# A nanobody against an Actinomadura GntR regulator

The starting design was a 117-residue nanobody directed at a DNA-binding GntR family transcriptional regulator from Actinomadura.

Target: MSTLIYVADELAYPIDWDPTEYRYVQIANHIEKQIQDGVLTEGAALPAVPALAEEYGVARMTIKRAVEILVERGLVTVLRGRGTFVRRRG

Starting design: QLQLVESGGGLVQAGGSMRLSCAASGSDDDDYQGWHRQAPGKQRELVAAILGESTRYDDSVKGRFTISRDNTKNTVYLQMNSLKVEDTAVYYCARIEGRIGRARAYWGQGTQVTVSS

Folding the sequences together gives this model.
Amino acid sequence: MSTLIYVADELAYPIDWDPTEYRYVQIANHIEKQIQDGVLTEGAALPAVPALAEEYGVARMTIKRAVEILVERGLVTVLRGRGTFVRRRG
Amino acid sequence: QLQLVESGGGLVQAGGSMRLSCAASGSDDDDYQGWHRQAPGKQRELVAAILGESTRYDDSVKGRFTISRDNTKNTVYLQMNSLKVEDTAVYYCARIEGRIGRARAYWGQGTQVTVSS
């Protein structure tokens, strides 16, 4: 018989800001990890820029820069008028 | 309140097979369900996950491990074949609710899988 379960409610992806690295790079890495883990699946919509800015506690431009990095990495695509979506990849 | 009940771990010889089960209560079956593992001195890492119809596997287990879900039992399985000594770790069942900065993880207590040569 396996162990009776203990469930710890904790942030799945805590962020520990590294003061030696730009926050927009760290935000991009934080989102990328969730794509890699399958939490953000192909075709999933990211929250809008204002919502992400509130969640991370940064300016909207910082989020826009992070999204640009994710686009450059081939991880998301921006659809004008629709939002930012996890890109289809094999 | 979410409860995760893990079963199926133990000792197995290299090349063998083992199936892990994770039964959940009080949760939406559309949530992320997965298996992560932690070897001694290493960080907890993804093994396999399922969210809706999407599955994801760590490259080291592709072709050997299969994740599946029985929604009628709210149970997720990890079938592990062709086990290797490097698969030795504590395996944790996980549910992740939400995403981005609001993602919350619910972990099982963990079950030891030991692969002997």

Numbering is sequential along each chain. All structures and outcomes here were computed, and none was measured.

The binder's CDR3 made most of the contacts. Its A103 and A105 paired backbone to backbone with target A12 and E10, while its I100 lay in a largely hydrophobic patch around target L40 and P47. CDR1 and CDR2 met target residues Q36 to T41. Each trial mutated the best design so far, the incumbent.

## Trial 1: L51N, R56Y, I100F

Binder L51 touched target T41, R56 hydrogen-bonded to target Q36, and I100 occupied the hydrophobic patch. Under these mutations, predicted binding was far better, and the variant became the incumbent.

N51 hydrogen-bonded to the backbone of target G38 and V39, and F100 additionally reached target I31 and L46. Binder Y56 made only glancing contact. Satisfied backbone groups and fuller packing may both have helped.

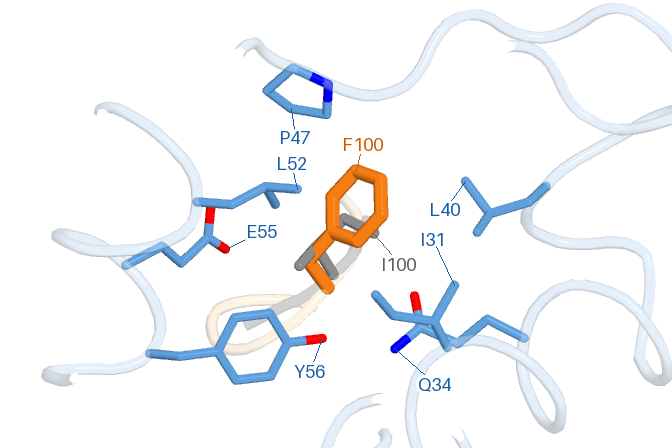
I100F (old side chain gray, new orange) beside target I31, L40 and P47 (blue). These views use one predicted model apiece and draw its polar contacts as dashes; some don't hold up in repeat predictions, and the text doesn't count them.

## Trial 2: Y32F, A103T, A105I

Binder Y32 hydrogen-bonded to the backbone of target D37, and the alanines paired with target A12 and E10. Engineered into the incumbent, these mutations greatly loosened predicted binding.

No reliable pose emerged. Losing the hydroxyl or crowding the paired backbones could have been responsible.

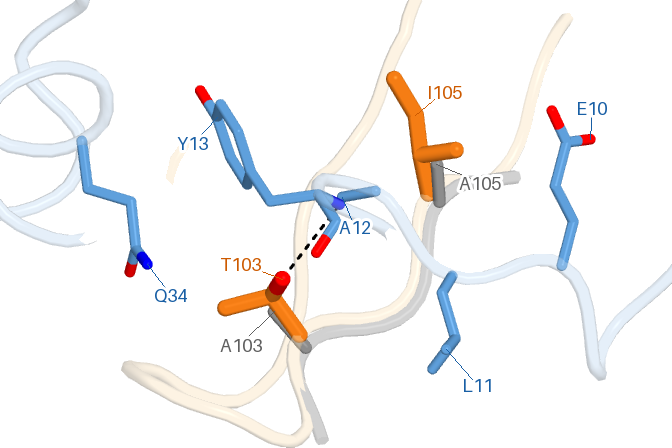
A105I and A103T along target E10 to Y13.

## Trial 3: F100H, R104G, A105S

Binder F100 filled the hydrophobic patch, R104 formed a salt bridge with target D9, and A105 touched target A12. Carrying these mutations, the binder was expected to attach far less firmly.

Its placement was uncertain. Histidine is more polar than phenylalanine, and glycine removes the charge while freeing the backbone, both plausible costs.

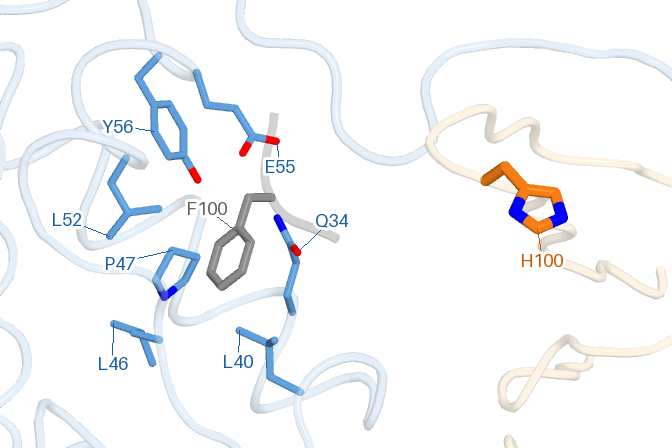
F100H overlaid on the incumbent's pose, near target L40, P47 and L52.

## Trial 4: R99T, F100W

Binder R99 and F100 both touched target L40. Bearing these substitutions, the binder was predicted to bind much less strongly.

T99 kept that contact and W100 stayed in the patch, but W100 lost target Y56 and binder R102 lost its hydrogen bond to target E55. The larger ring may have displaced the loop.

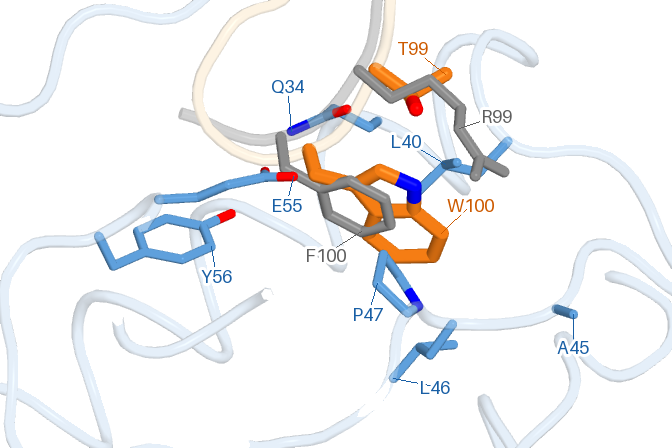
F100W and R99T near target L40, A45 and P47.

## Trial 5: R99S, F100V, G101I, R104H

Binder R99 and F100 touched target L40, G101 hydrogen-bonded to target E55, and R104 paired with target D9. In the model, this variant bound more weakly than the incumbent.

I101 rested against target E55 and Y56, but V100 fell short of target I31, L40 and L46, and the salt bridge disappeared. Those losses probably outweighed the new packing.

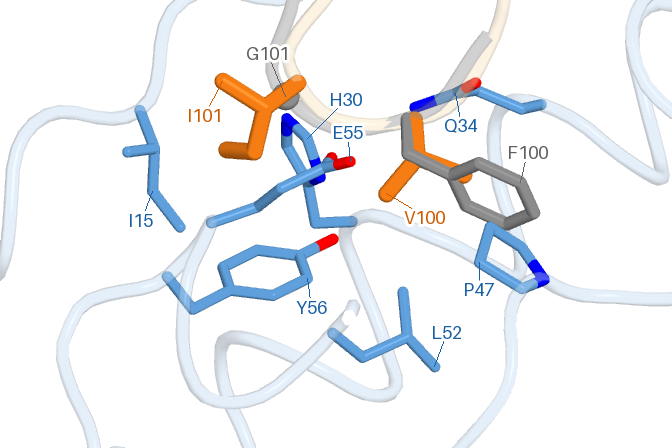
F100V and G101I beside target P47, E55 and Y56.

## Trial 6: D29I, Q33T, I96V, R99I

Binder D29 and Q33 had no stable target partners, I96 touched target A12, Y13 and V39, and R99 touched target L40. Under these mutations, computed binding was far worse.

V96 retained only target A12, while I99 kept target L40 and positions 29 and 33 stayed unengaged. Shortening residue 96 probably cost packing, although effects within the nanobody were also possible.

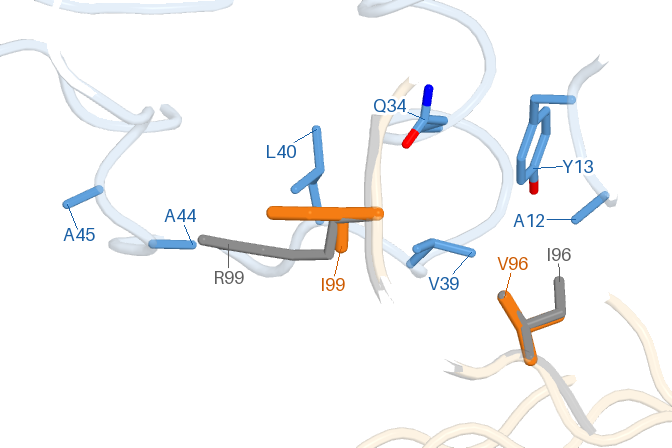
R99I and I96V near target A12, Y13, V39 and L40.

## Trial 7: R99K, G101P, A103P, A105I

Binder R99 touched target L40, while G101, A103 and A105 made backbone hydrogen bonds to target E55, A12 and E10, respectively. Introduced together, these mutations tightened predicted binding and were carried forward.

P101 lay against target E55 and Y56 and hydrogen-bonded to target Q34. P103 and I105 kept the backbone pairing and added packing against target Y13 and E10, whereas K99 had no lasting contact. The prolines may have stiffened the loop in a suitable shape.

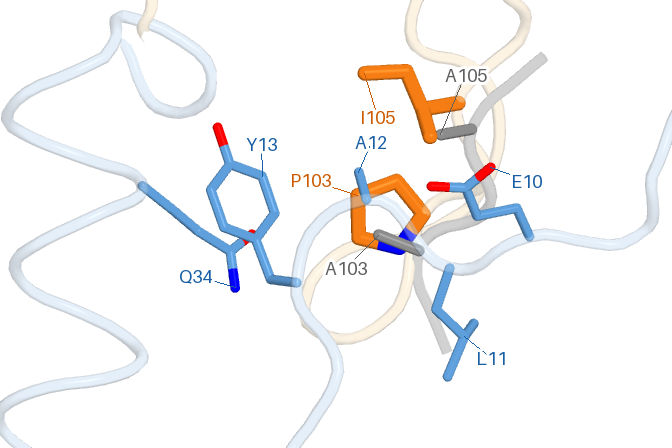
A105I and A103P beside target E10, A12 and Y13.

## Trial 8: Y32S, Y56N

Both binder tyrosines touched target D37, and Y32 also covered target G38 and V39. With these mutations, the binder was expected to hold much less firmly.

Both replacements merely grazed the target, and binder N51 lost its hydrogen bond to target V39. The smaller side chains probably left this surface poorly covered.

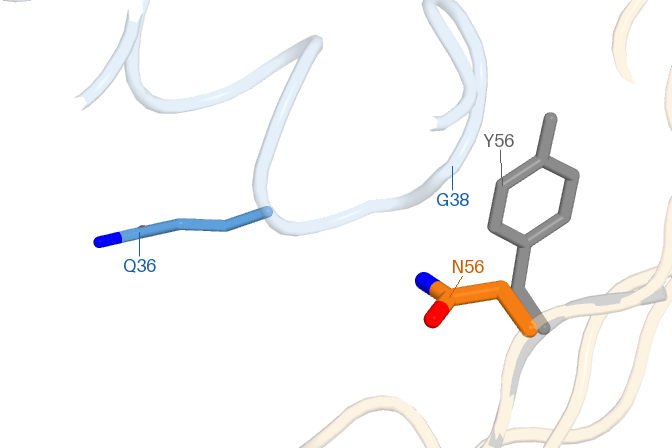
Y56N near target Q36 and G38, with the old binder overlaid on the new pose.

## Trial 9: Y32F, Y56I

Binder Y32 hydrogen-bonded to target D37, against which binder Y56 also rested. Bearing these substitutions, the binder was modelled as binding less strongly.

F32 kept target G38 and V39 but lost the hydrogen bond, and I56 made only slight contact. This suggested a role for the Y32 hydroxyl, without isolating it.

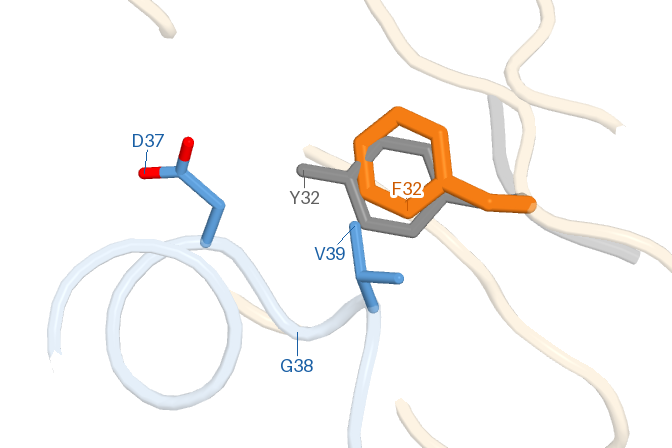
Y32F beside target D37, G38 and V39.

## Trial 10: Y32R, I96L, P101T, P103E

Binder Y32 covered target D37 to V39, I96 and P103 met target A12 and Y13, and P101 touched target E55 and Y56. This variant was predicted to bind far more weakly than the incumbent.

It could not be placed reliably. Removing both prolines may have slackened the loop, and glutamate may have suited the acidic surface poorly.

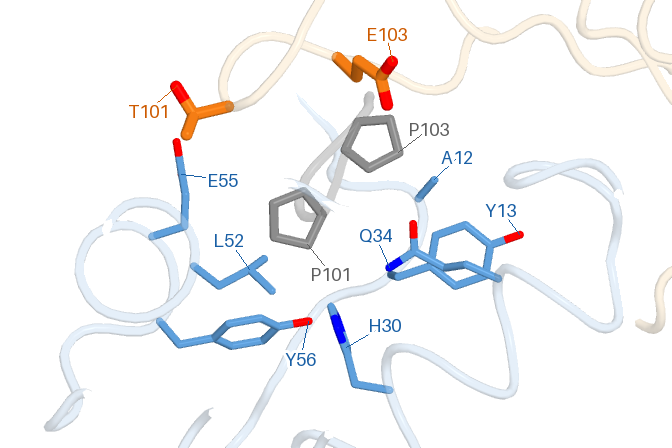
P101T and P103E overlaid on the incumbent's pose, near target Y13, Q34 and E55.

## Trial 11: Y56N, F100Q

Binder Y56 touched target D37, and F100 touched target I31, Q34, L40 and P47. Under these mutations, modelled binding was much worse.

The pose shifted. N56 hydrogen-bonded to target Q36, but binder Y32 lost target D37, and Q100 kept only target L40 and P47. An amide was probably costly to bury there.

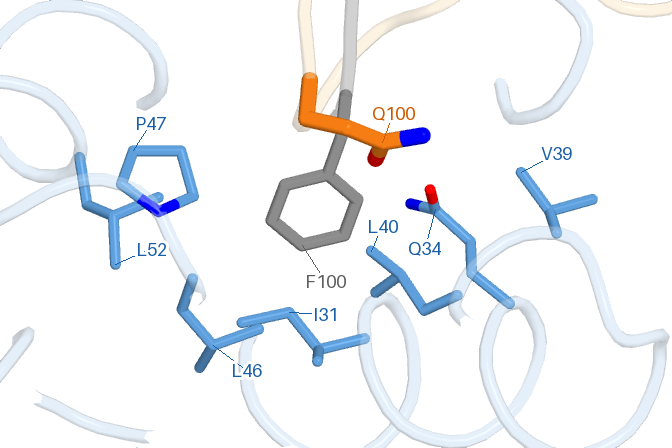
F100Q near target I31, L40 and P47.

## Trial 12: Y56L, F100T, P101N, R104H

Binder Y56 touched target D37, F100 and P101 both met target Q34, and R104 paired with target D9. Built into the incumbent, these mutations sharply loosened predicted binding.

With no dependable pose, contacts could not explain the result. Losing the proline and the arginine's charge may have contributed.

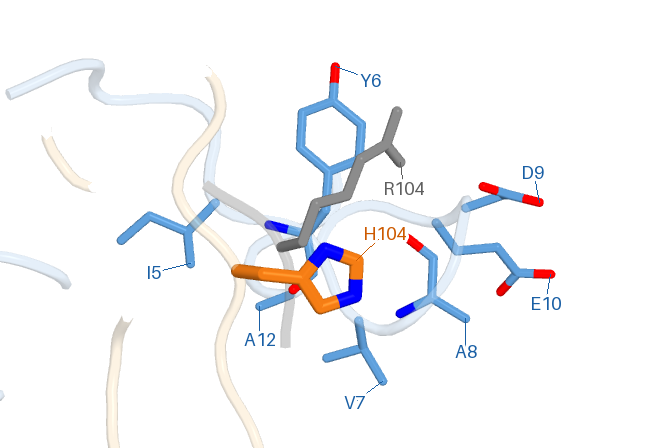
R104H near target D9 and E10.

## Trial 13: I96V, P103A, I105A

Binder I96, P103 and I105 lined the target stretch from E10 to Y13. Carrying these smaller residues, the binder was expected to attach far less firmly.

Backbone pairing survived, but packing against target Y13 and E10 was lost, as was the hydrogen bond from binder P101 to target Q34. The pairing apparently needed side-chain support.

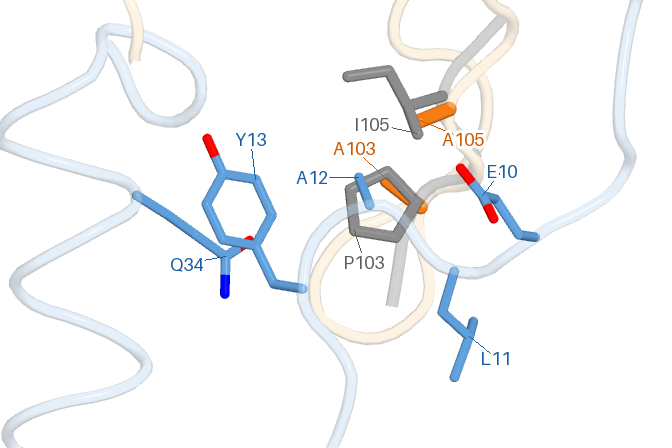
I105A and P103A along target E10 to Y13.

## Trial 14: Y56I, F100E, P101L

Binder Y56 touched target D37, F100 occupied the hydrophobic patch, and P101 met target E55 and Y56. With these substitutions, the binder bound much less strongly in the prediction.

No trustworthy pose was found. A carboxylate in a hydrophobic patch near target E55 was one likely liability.

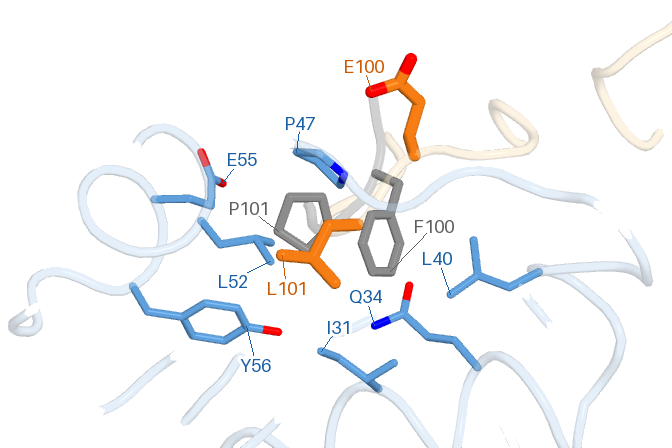
P101L and F100E near target L40, P47 and E55.

## Trial 15: N51Q, Y56L, F100M, I105T

Binder N51 hydrogen-bonded to target G38 and V39, binder Y56 touched target D37, F100 sat in the patch, and I105 covered target E10 and A12. This variant's computed binding was far weaker than the incumbent's.

Its pose remained unresolved. The longer amide at 51 may have fitted the target backbone poorly, but no single cause could be assigned.

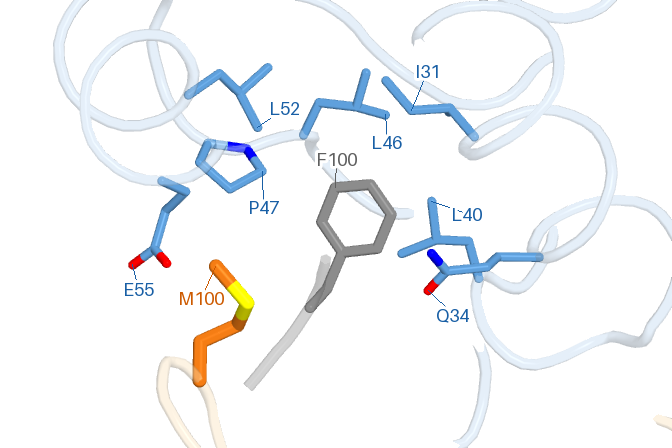
F100M overlaid on the incumbent's pose, near target I31, L40 and P47.

## Trial 16: F100T, R102F

Binder F100 touched target I31, Q34, L40 and P47, and R102 hydrogen-bonded to the backbone of target E55. Engineered into the incumbent, these mutations tightened predicted binding and were kept.

T100 retained only target L40 and P47, but F102 settled against target L11, I15, H30, E55 and Y56. This new aromatic packing probably outweighed any loss at 100, although neither mutation was tested alone.

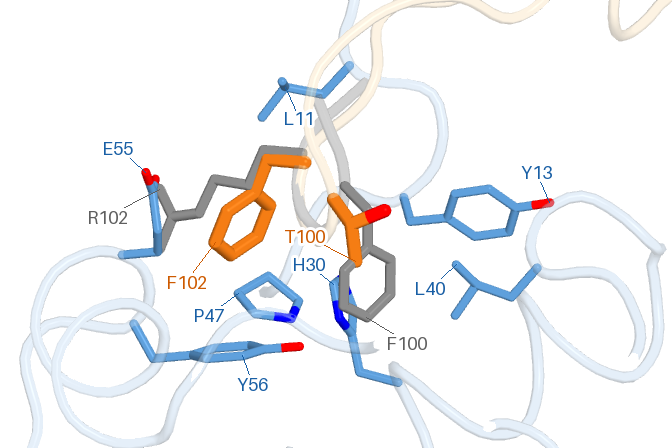
R102F and F100T among target L11, H30, L40, P47 and Y56.

## The best design

The best design came from trial 16 and was predicted to bind far better than the start. It carried L51N, R56Y, R99K, I100T, G101P, R102F, A103P and A105I.

Final design: QLQLVESGGGLVQAGGSMRLSCAASGSDDDDYQGWHRQAPGKQRELVAAINGESTYYDDSVKGRFTISRDNTKNTVYLQMNSLKVEDTAVYYCARIEGKTPFPRIYWGQGTQVTVSS

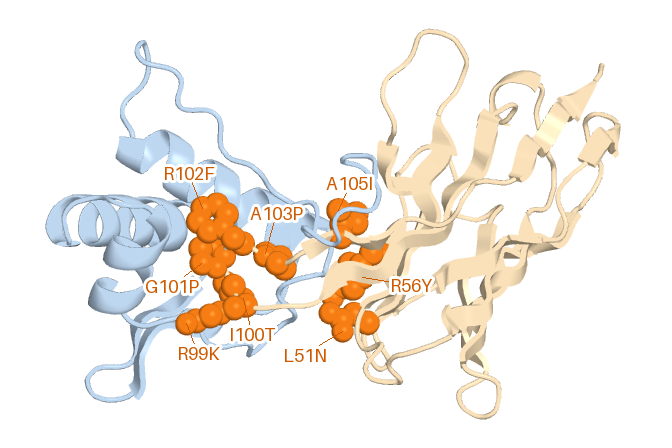
The final complex, with the target pale blue, the binder pale orange and mutated side chains as orange spheres.

## What this target wants from a binder

Along target D9 to Y13, the predictions favored backbone pairing supported by nonpolar side chains: binder I96, P103 and I105, with R104 opposite target D9. At target D37 to T41, they favored hydrogen bonds from binder Y32 and N51 to the target backbone, with binder Y56 packed alongside.

Against the target helices, they favored binder P101 and an adjacent phenylalanine. The ring served at 100, but the best arrangement placed it at 102 with threonine at 100.

The predictions argued against shrinking binder residue 96, replacing the tyrosines at 32 and 56, removing the prolines or R104, and placing tryptophan, histidine, glutamine or glutamate at 100. Because mutations always came in groups, each of these preferences remained an inference.